# Substitutions in a minibinder against a polymerase nucleotidyl transferase domain

The surface this binder covers is a largely hydrophobic patch, built from helices, strands and loops and interspersed with aspartates, an arginine and exposed backbone. It belongs to a polymerase nucleotidyl transferase domain-containing protein from Alphaproteobacteria, and the sequence here may be just one domain of it.

Target sequence: MGLVAQNLGGRVVSSALFPELSTLLGRIQETYRPVDIILYGSRARGEATAQSDWDLKVIVDDNAPDDVLSPMLGWTIQEGTGVHADVSCARLSDFQADMMVANSAASHIVGDGLVLLVD

The starting minibinder, 91 residues long: SELTMEAILKEGGATVILTIEAEGDDVTITIDVDDDGEEYTKIIEADSPEEAEELVKQFLEDNKDSDNYDLLKGVLPRVQLHNAMYAVLAQ

Here is the predicted structure of the unmutated complex.
Amino acid sequence: MGLVAQNLGGRVVSSALFPELSTLLGRIQETYRPVDIILYGSRARGEATAQSDWDLKVIVDDNAPDDVLSPMLGWTIQEGTGVHADVSCARLSDFQADMMVANSAASHIVGDGLVLLVD
Amino acid sequence: SELTMEAILKEGGATVILTIEAEGDDVTITIDVDDDGEEYTKIIEADSPEEAEELVKQFLEDNKDSDNYDLLKGVLPRVQLHNAMYAVLAQ
Repeated sequence: MGLVAQNLGGRVVSSALFPELSTLLGRIQETYRPVDIILYGSRARGEATAQSDWDLKVIVDDNAPDDVLSPMLGWTIQEGTGVHADVSCARLSDFQADMMVANSAASHIVGDGLVLLVD
Repeated sequence: SELTMEAILKEGGATVILTIEAEGDDVTITIDVDDDGEEYTKIIEADSPEEAEELVKQFLEDNKDSDNYDLLKGVLPRVQLHNAMYAVLAQ
């Protein structure tokens, strides 16, 4: 029961709510060793259809190697996982700076996103 | 406004459960450490997100020689991220 979704300000939920993501989230944990994984877009807003993509932002430590920032890695990591996902990665400090910019992608991700608690 | 955030950090036989509770300007950070059954909890209470971050840095400096230091280091980036998110959401 430790994976029950929490609506504490509406921002942290158990990844168990999204069993379709199980394989992908396991790969993300192993590959990126993230600070957080944020689900955003229509899936986070409750506006998705079964055919909607999964939008995931992966926040990594500032010490993470540059290769995890590659968009190619985000593309390849979702292949064969059973979902169509847009996986993008940002270093913590860059994401923090970007979220302070009005109407930035990062500010929208924070505004609408759900932090996935992965155990 | 208020926000509670959680993270679970694991390495080897050690686990850290991090809880960050923000309400108004008050921040409480709970760091539950379990190292192969040897448990302790550090509670940090701050009157601002900035003070919370500084107190976490102090806690890490105090524990830099701990066997768990590599795992504990992961607390700081998570506190930094959650404080930044809270500032955006609290507006």

All structures here are generated by a model, and the effects on binding are predicted by evaluating those structures, so neither is measured.

The binder starts out using two elements. On its helix 2, P77 and R78 sit by target V35, Q80 forms a backbone hydrogen bond to target Q96, and L81, A84, M85, V88 and L89 form a nonpolar face. Its strand 1 runs past target L8, R11, V12, L117 and D119. Each mutant is made from, and compared with, the baseline, meaning the best design so far.

## The face of helix 2 and the contacts of strand 1

The first mutant combines L81Y and A84F, and is predicted to bind worse than the starting design. In the baseline, binder L81 lies against target D36, I59, L92 and F95, while A84, a helical turn away, meets target Q96 and M99. Two aromatic rings may be more than this face can accommodate, but the mutant cannot be placed reliably on the target, so crowding is only an inference.

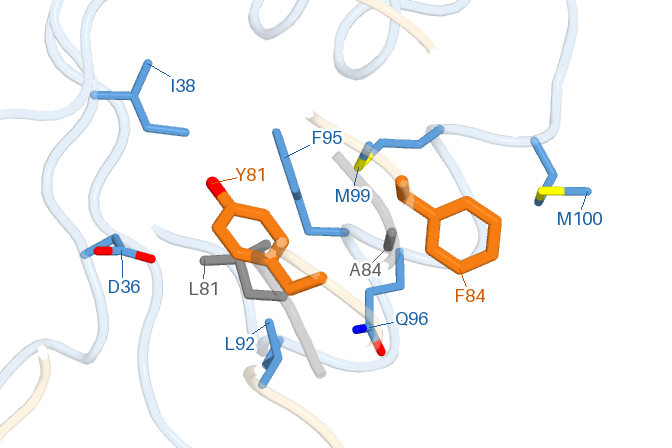
L81Y and A84F near target D36, L92, F95, Q96 and M99, with old side chains in gray, new ones in orange and target residues in blue. Throughout, dashed lines are the polar contacts of just the one model drawn; only those that persist from model to model count as bonds in the text.

I8W, on strand 1, comes out behind in the prediction. The binder's isoleucine rests against target D119, and where the tryptophan would sit is uncertain. Its broad, rigid ring may fit this spot less well than a compact aliphatic group.

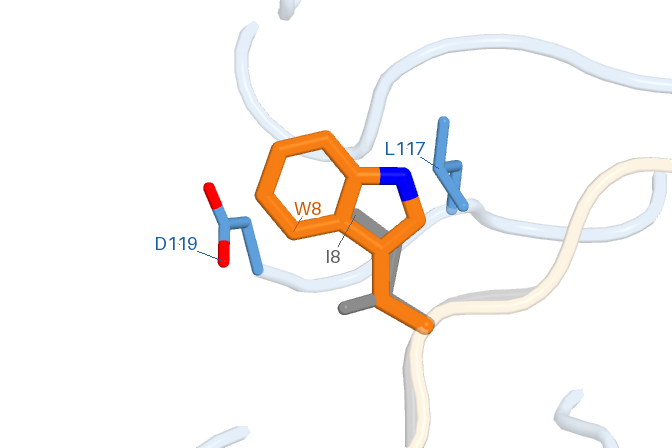
I8W laid onto the baseline pose, with target L117 and D119.

A84L, made alone, is expected to hurt. Binder A84 reaches target Q96 and M99 with nothing more than a methyl group, which suggests the helix already runs close to the target. No dependable complex emerges for the leucine, but limited room would fit both this result and the earlier mutant containing A84F.

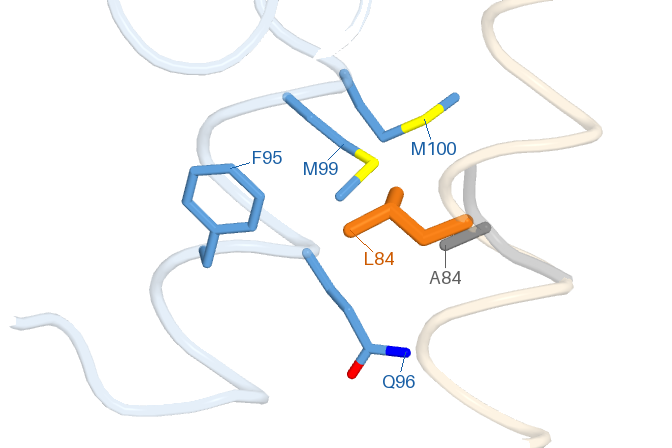
A84L superimposed on the baseline pose, with target F95, Q96, M99 and M100.

With L3A and M85F together, the modelled interaction gets weaker. Binder L3 normally leans on target R11, and binder M85 on target V110 and V115. Alanine shortens the first side chain, while phenylalanine replaces a flexible one with a stiff ring. Either could be responsible, and the new contacts are unresolved.

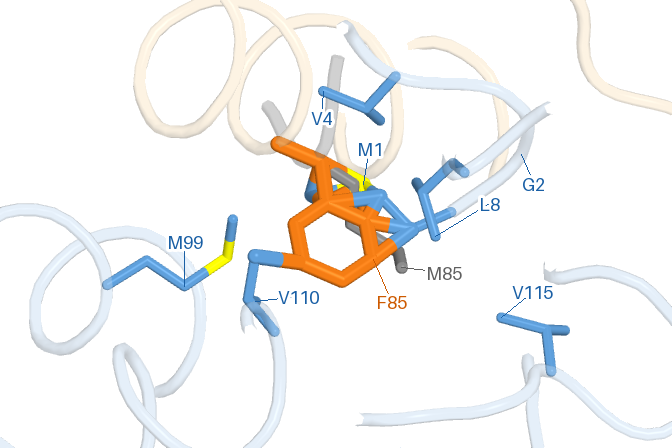
M85F with nearby target residues, including L8, M99, V110 and V115.

A7V is predicted to weaken binding. Binder A7, on strand 1, only grazes target L117, and the valine mutant has no well-defined placement. Branching might disturb how the strand lies against the target, though so faint a starting contact explains little.

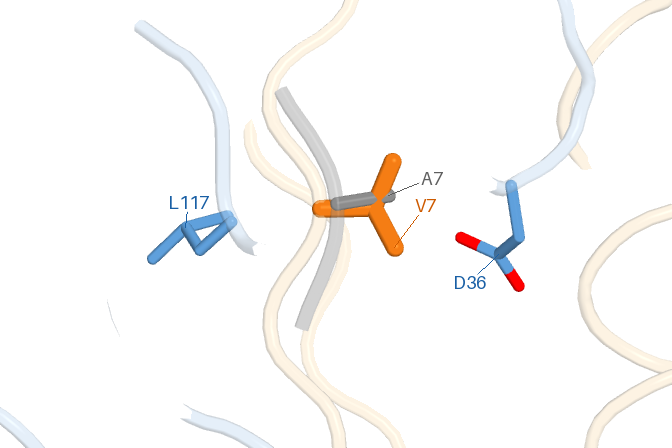
A7V laid onto the baseline pose, with target D36 and L117.

## The polar contacts and their nonpolar neighbours

R78V, on helix 2, falls behind the baseline in the prediction. The binder's arginine hydrogen-bonds to the backbone of target P34 and V35 and also lies against that valine. Although the mutant's arrangement is uncertain, a valine side chain cannot donate hydrogen bonds, so losing them is a plausible cause.

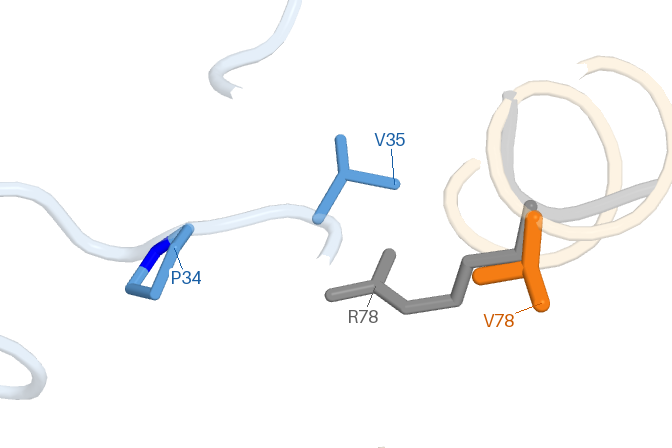
R78V overlaid on the baseline pose, with target P34 and V35.

The K10G mutant is predicted to bind worse. Binder K10 forms a salt bridge with target D119, which glycine has no side chain to replace. Glycine also tends to destabilize strands, and without a trustworthy model of the complex, lost charge pairing cannot be separated from a looser strand 1.

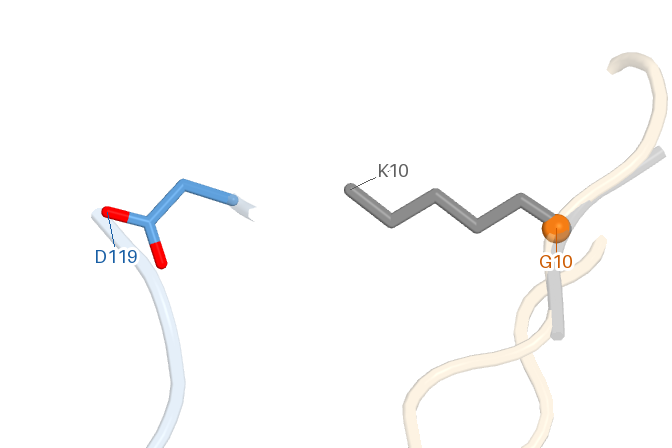
K10G beside target D119.

Pairing L3A with T4E is expected to hurt binding. These strand 1 residues contact target R11 and L8, respectively, in the baseline. The mutant's binding geometry is unclear, but it gives up nonpolar surface and may bring a charge next to a leucine. L3A again has a partner, so its own cost remains unknown.

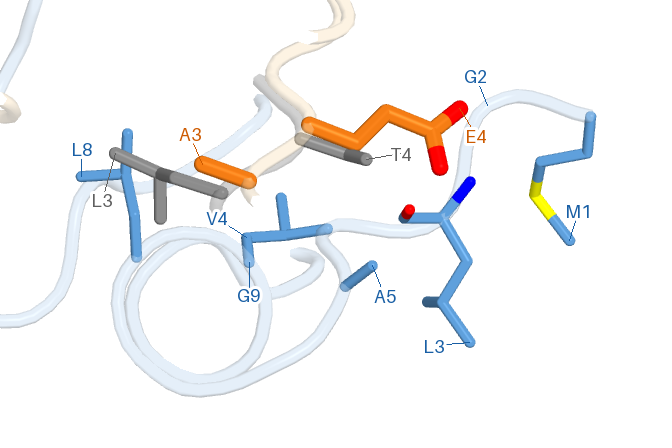
T4E and L3A, with target residues including V4, A5, L8 and G9.

M85I alone makes the modelled interaction weaker. The binder's methionine touches target V110 and V115, whereas isoleucine's contacts cannot be assigned. Both residues are hydrophobic, which points to shape: a flexible, unbranched chain may suit the site, as the mutant containing M85F also suggests. Isoleucine is somewhat less favorable in helices, too.

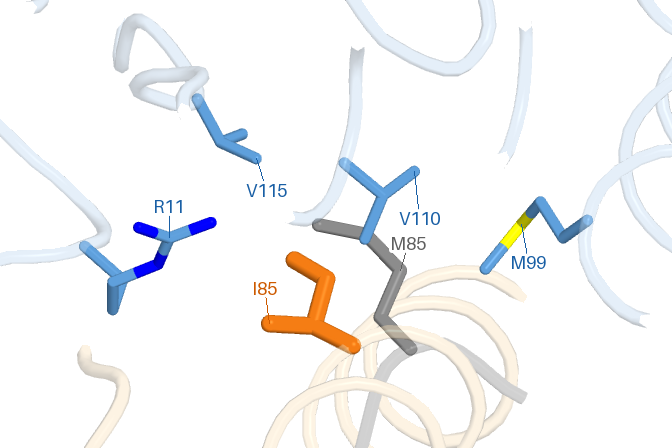
M85I with target R11, M99, V110 and V115.

The combination of L3K and R78A comes out behind in the prediction. Lysine puts a positive charge where binder L3 meets the likewise positive target R11, and alanine removes the group that bonds to the backbone of target P34 and V35. Either could account for the result, and the model offers no reliable complex to decide between them.

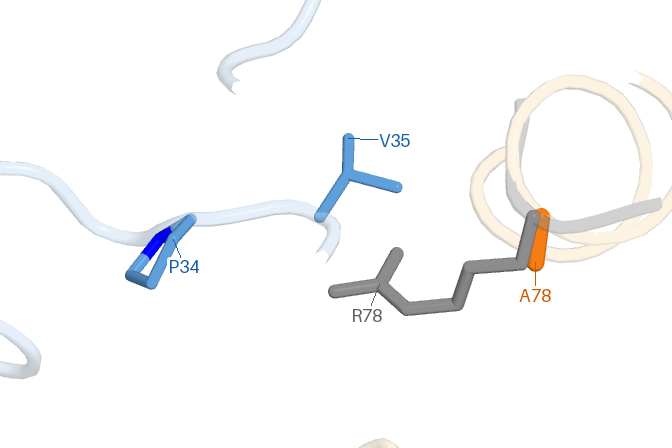
R78A laid onto the baseline pose, with target P34 and V35.

T4I with L81K is predicted to weaken binding, leaving the starting design as the baseline. Binder T4 contacts target L8, and binder L81 sits among target I59, L92 and F95, next to D36. Lysine could in principle pair with that aspartate, but burying its charge among the other residues is probably costly. The mutant's position is unsettled, and T4I may contribute.

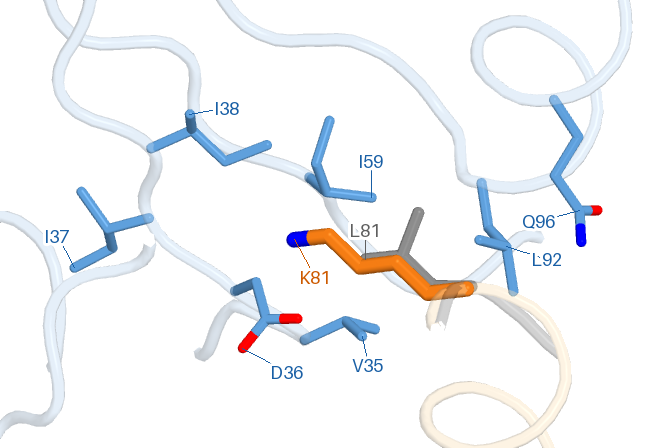
L81K superimposed on the baseline pose, with target residues including D36, I59, L92 and Q96.

## Around target V35 and D36, and the binder's scaffold

With E6K and H82Y, the modelled interaction gets much stronger, and both are carried into a new baseline. On helix 2, binder H82 has no persistent target contact, whereas Y82 lies against target D36 and hydrogen-bonds to it. Tyrosine reaches farther than histidine, and its hydroxyl is a good donor for a carboxylate. On strand 1, binder E6 rests on target L117, while K6 only brushes target V12 and L117.

Other contacts shift as well: binder M85 gains target M99, binder T4 loses target L8, and binder L81 loses target I59. The tyrosine's hydrogen bond is the most visible explanation, but the charge reversal could also matter near the target's aspartates, and neither substitution is tested alone.

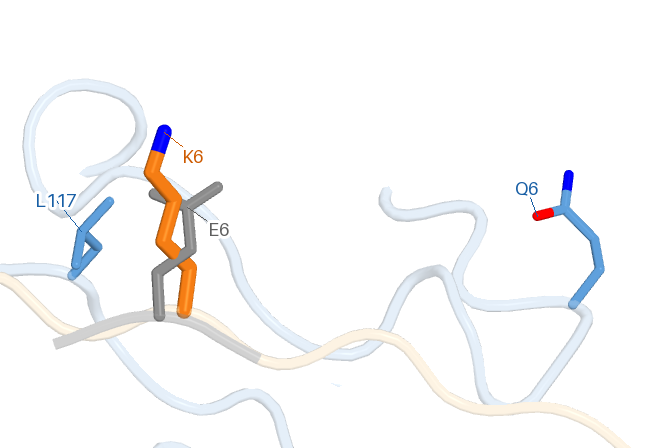
E6K with target Q6 and L117.

I43T leaves predicted binding about the same and is not kept. This position is on the binder's strand 4, where neither isoleucine nor threonine makes lasting contact with the target. That may be why a smaller, more polar side chain is tolerated.

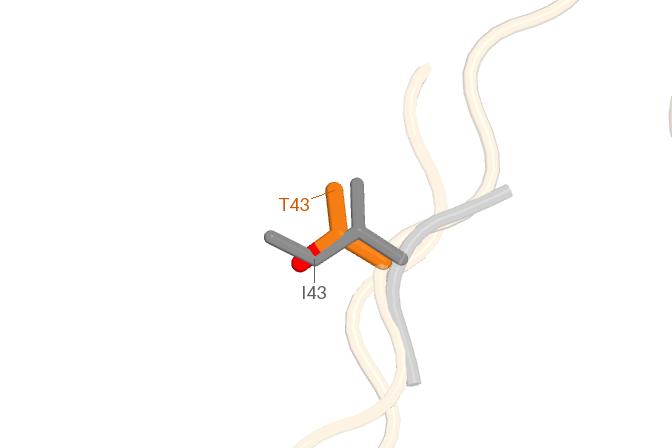
I43T, with no target residue close enough to be drawn.

P77V is predicted to bind far worse than the baseline. Binder P77 sits against target V35, and the valine mutant finds no clear docking position. Valine is similarly sized and also nonpolar, so the loss may reflect the fit of proline's ring or the way it constrains the backbone of helix 2.

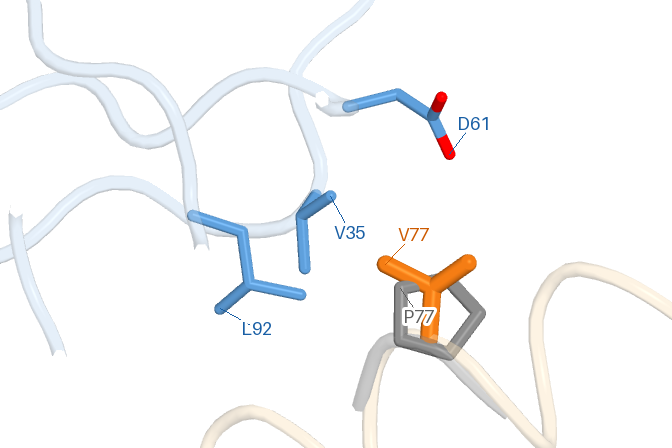
P77V overlaid on the baseline pose, with target V35, D61 and L92.

G74R together with N83D comes out roughly level in the prediction, so the baseline stays. Both are on the binder's helix 2, yet neither position engages the target consistently before or after substitution. Even this helix seems able to accept new charges away from its contact face.

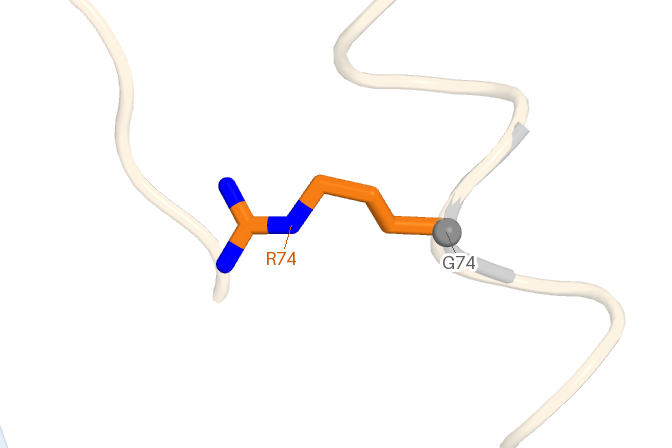
G74R, with no target residue near enough to show.

A84L combined with Y86L is expected to hurt a great deal. In this baseline, binder A84 touches target M99, while binder Y86 has no stable target contact. The mutant cannot be positioned with any certainty. Crowding at position 84 would agree with A84L alone, but the larger drop could also involve Y86L or the changed baseline.

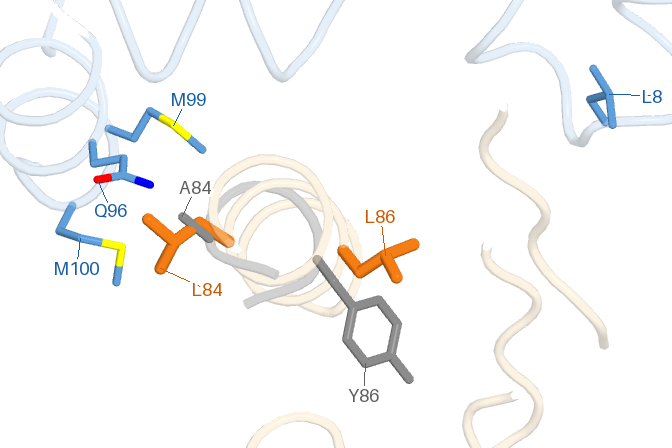
A84L and Y86L with target L8, Q96, M99 and M100.

A22F, on the binder's strand 2, is predicted to strengthen binding greatly and joins the baseline. Neither alanine nor phenylalanine holds a contact with the target, and the visible change at the interface is that binder M85 loses target M99 and V115. The contacts do not explain the gain. The ring might improve packing within the binder and so help position its binding face, but that is conjecture.

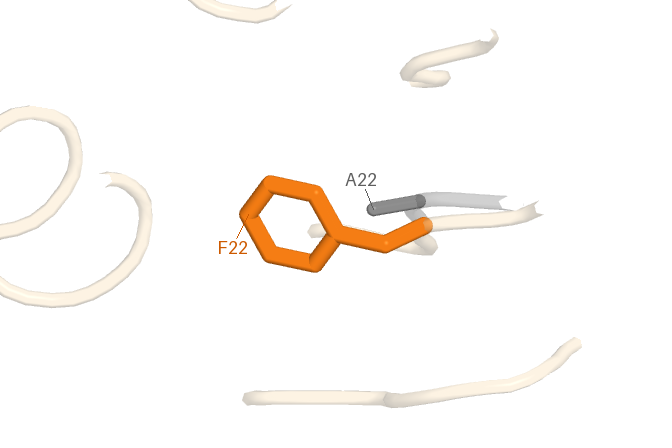
A22F, with no target residue within drawing range.

The mutant carrying L3K and Y82Q comes out far behind in the prediction. It replaces both the binder leucine that lies on target R11 and the tyrosine that bonds to target D36, and no credible bound arrangement results. Lysine may be repelled by the arginine, while glutamine, though able to hydrogen-bond, lacks tyrosine's reach and flat surface. Their shares of the loss cannot be separated.

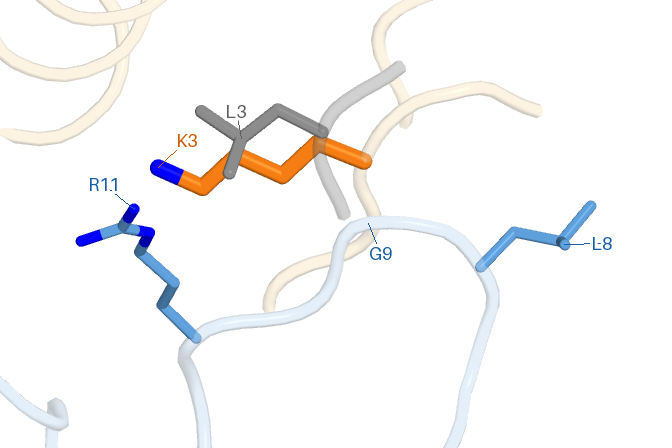
L3K with target L8, G9 and R11.

## The interface as a whole

The best design overall carries E6K, A22F and H82Y. It is predicted to bind far better than the starting design, and its interface is modelled with confidence.

Its sequence: SELTMKAILKEGGATVILTIEFEGDDVTITIDVDDDGEEYTKIIEADSPEEAEELVKQFLEDNKDSDNYDLLKGVLPRVQLYNAMYAVLAQ

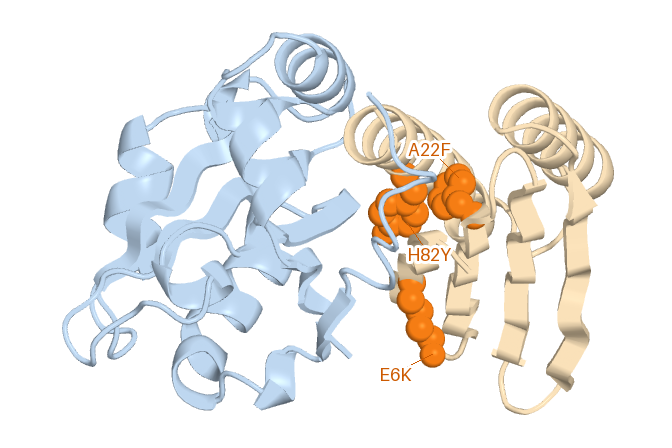
The whole final complex, with the target in pale blue, the binder in pale orange and the side chains that differ from the start as orange spheres.

The predictions favor a helix with a closely fitted nonpolar face. That means leucine at binder position 81 against target D36, L92 and F95, a small alanine at 84 against target Q96 and M99, and a flexible methionine at 85 against target V110. Binder V88 and L89, never varied, extend this face over target M99, V110, L8 and R11.

Beside that face, they favor binder P77 against target V35, along with long hydrogen-bond donors: R78 for the backbone of target P34 and V35, and Y82, introduced together with K6, for target D36. Binder Q80 adds its backbone hydrogen bond to target Q96.

On strand 1, the favored design has nonpolar L3 on target R11, M5 on target V12 and V115, and I8 on target L117 and D119. Binder E2 rests on target V4 and A5, binder position 7 stays small, and K10 supplies a positive partner for target D119. Away from the interface, phenylalanine is preferred to alanine at binder position 22.

The predictions argue against extra bulk at binder positions 7, 8 and 84, branching at 85, replacing P77, and stripping the polar side chains from K10 or R78. Lysine at 3 or 81, alanine at 3, glutamine at 82 and aromatic rings at 81 or 85 also look unfavorable, although that evidence comes only from paired substitutions.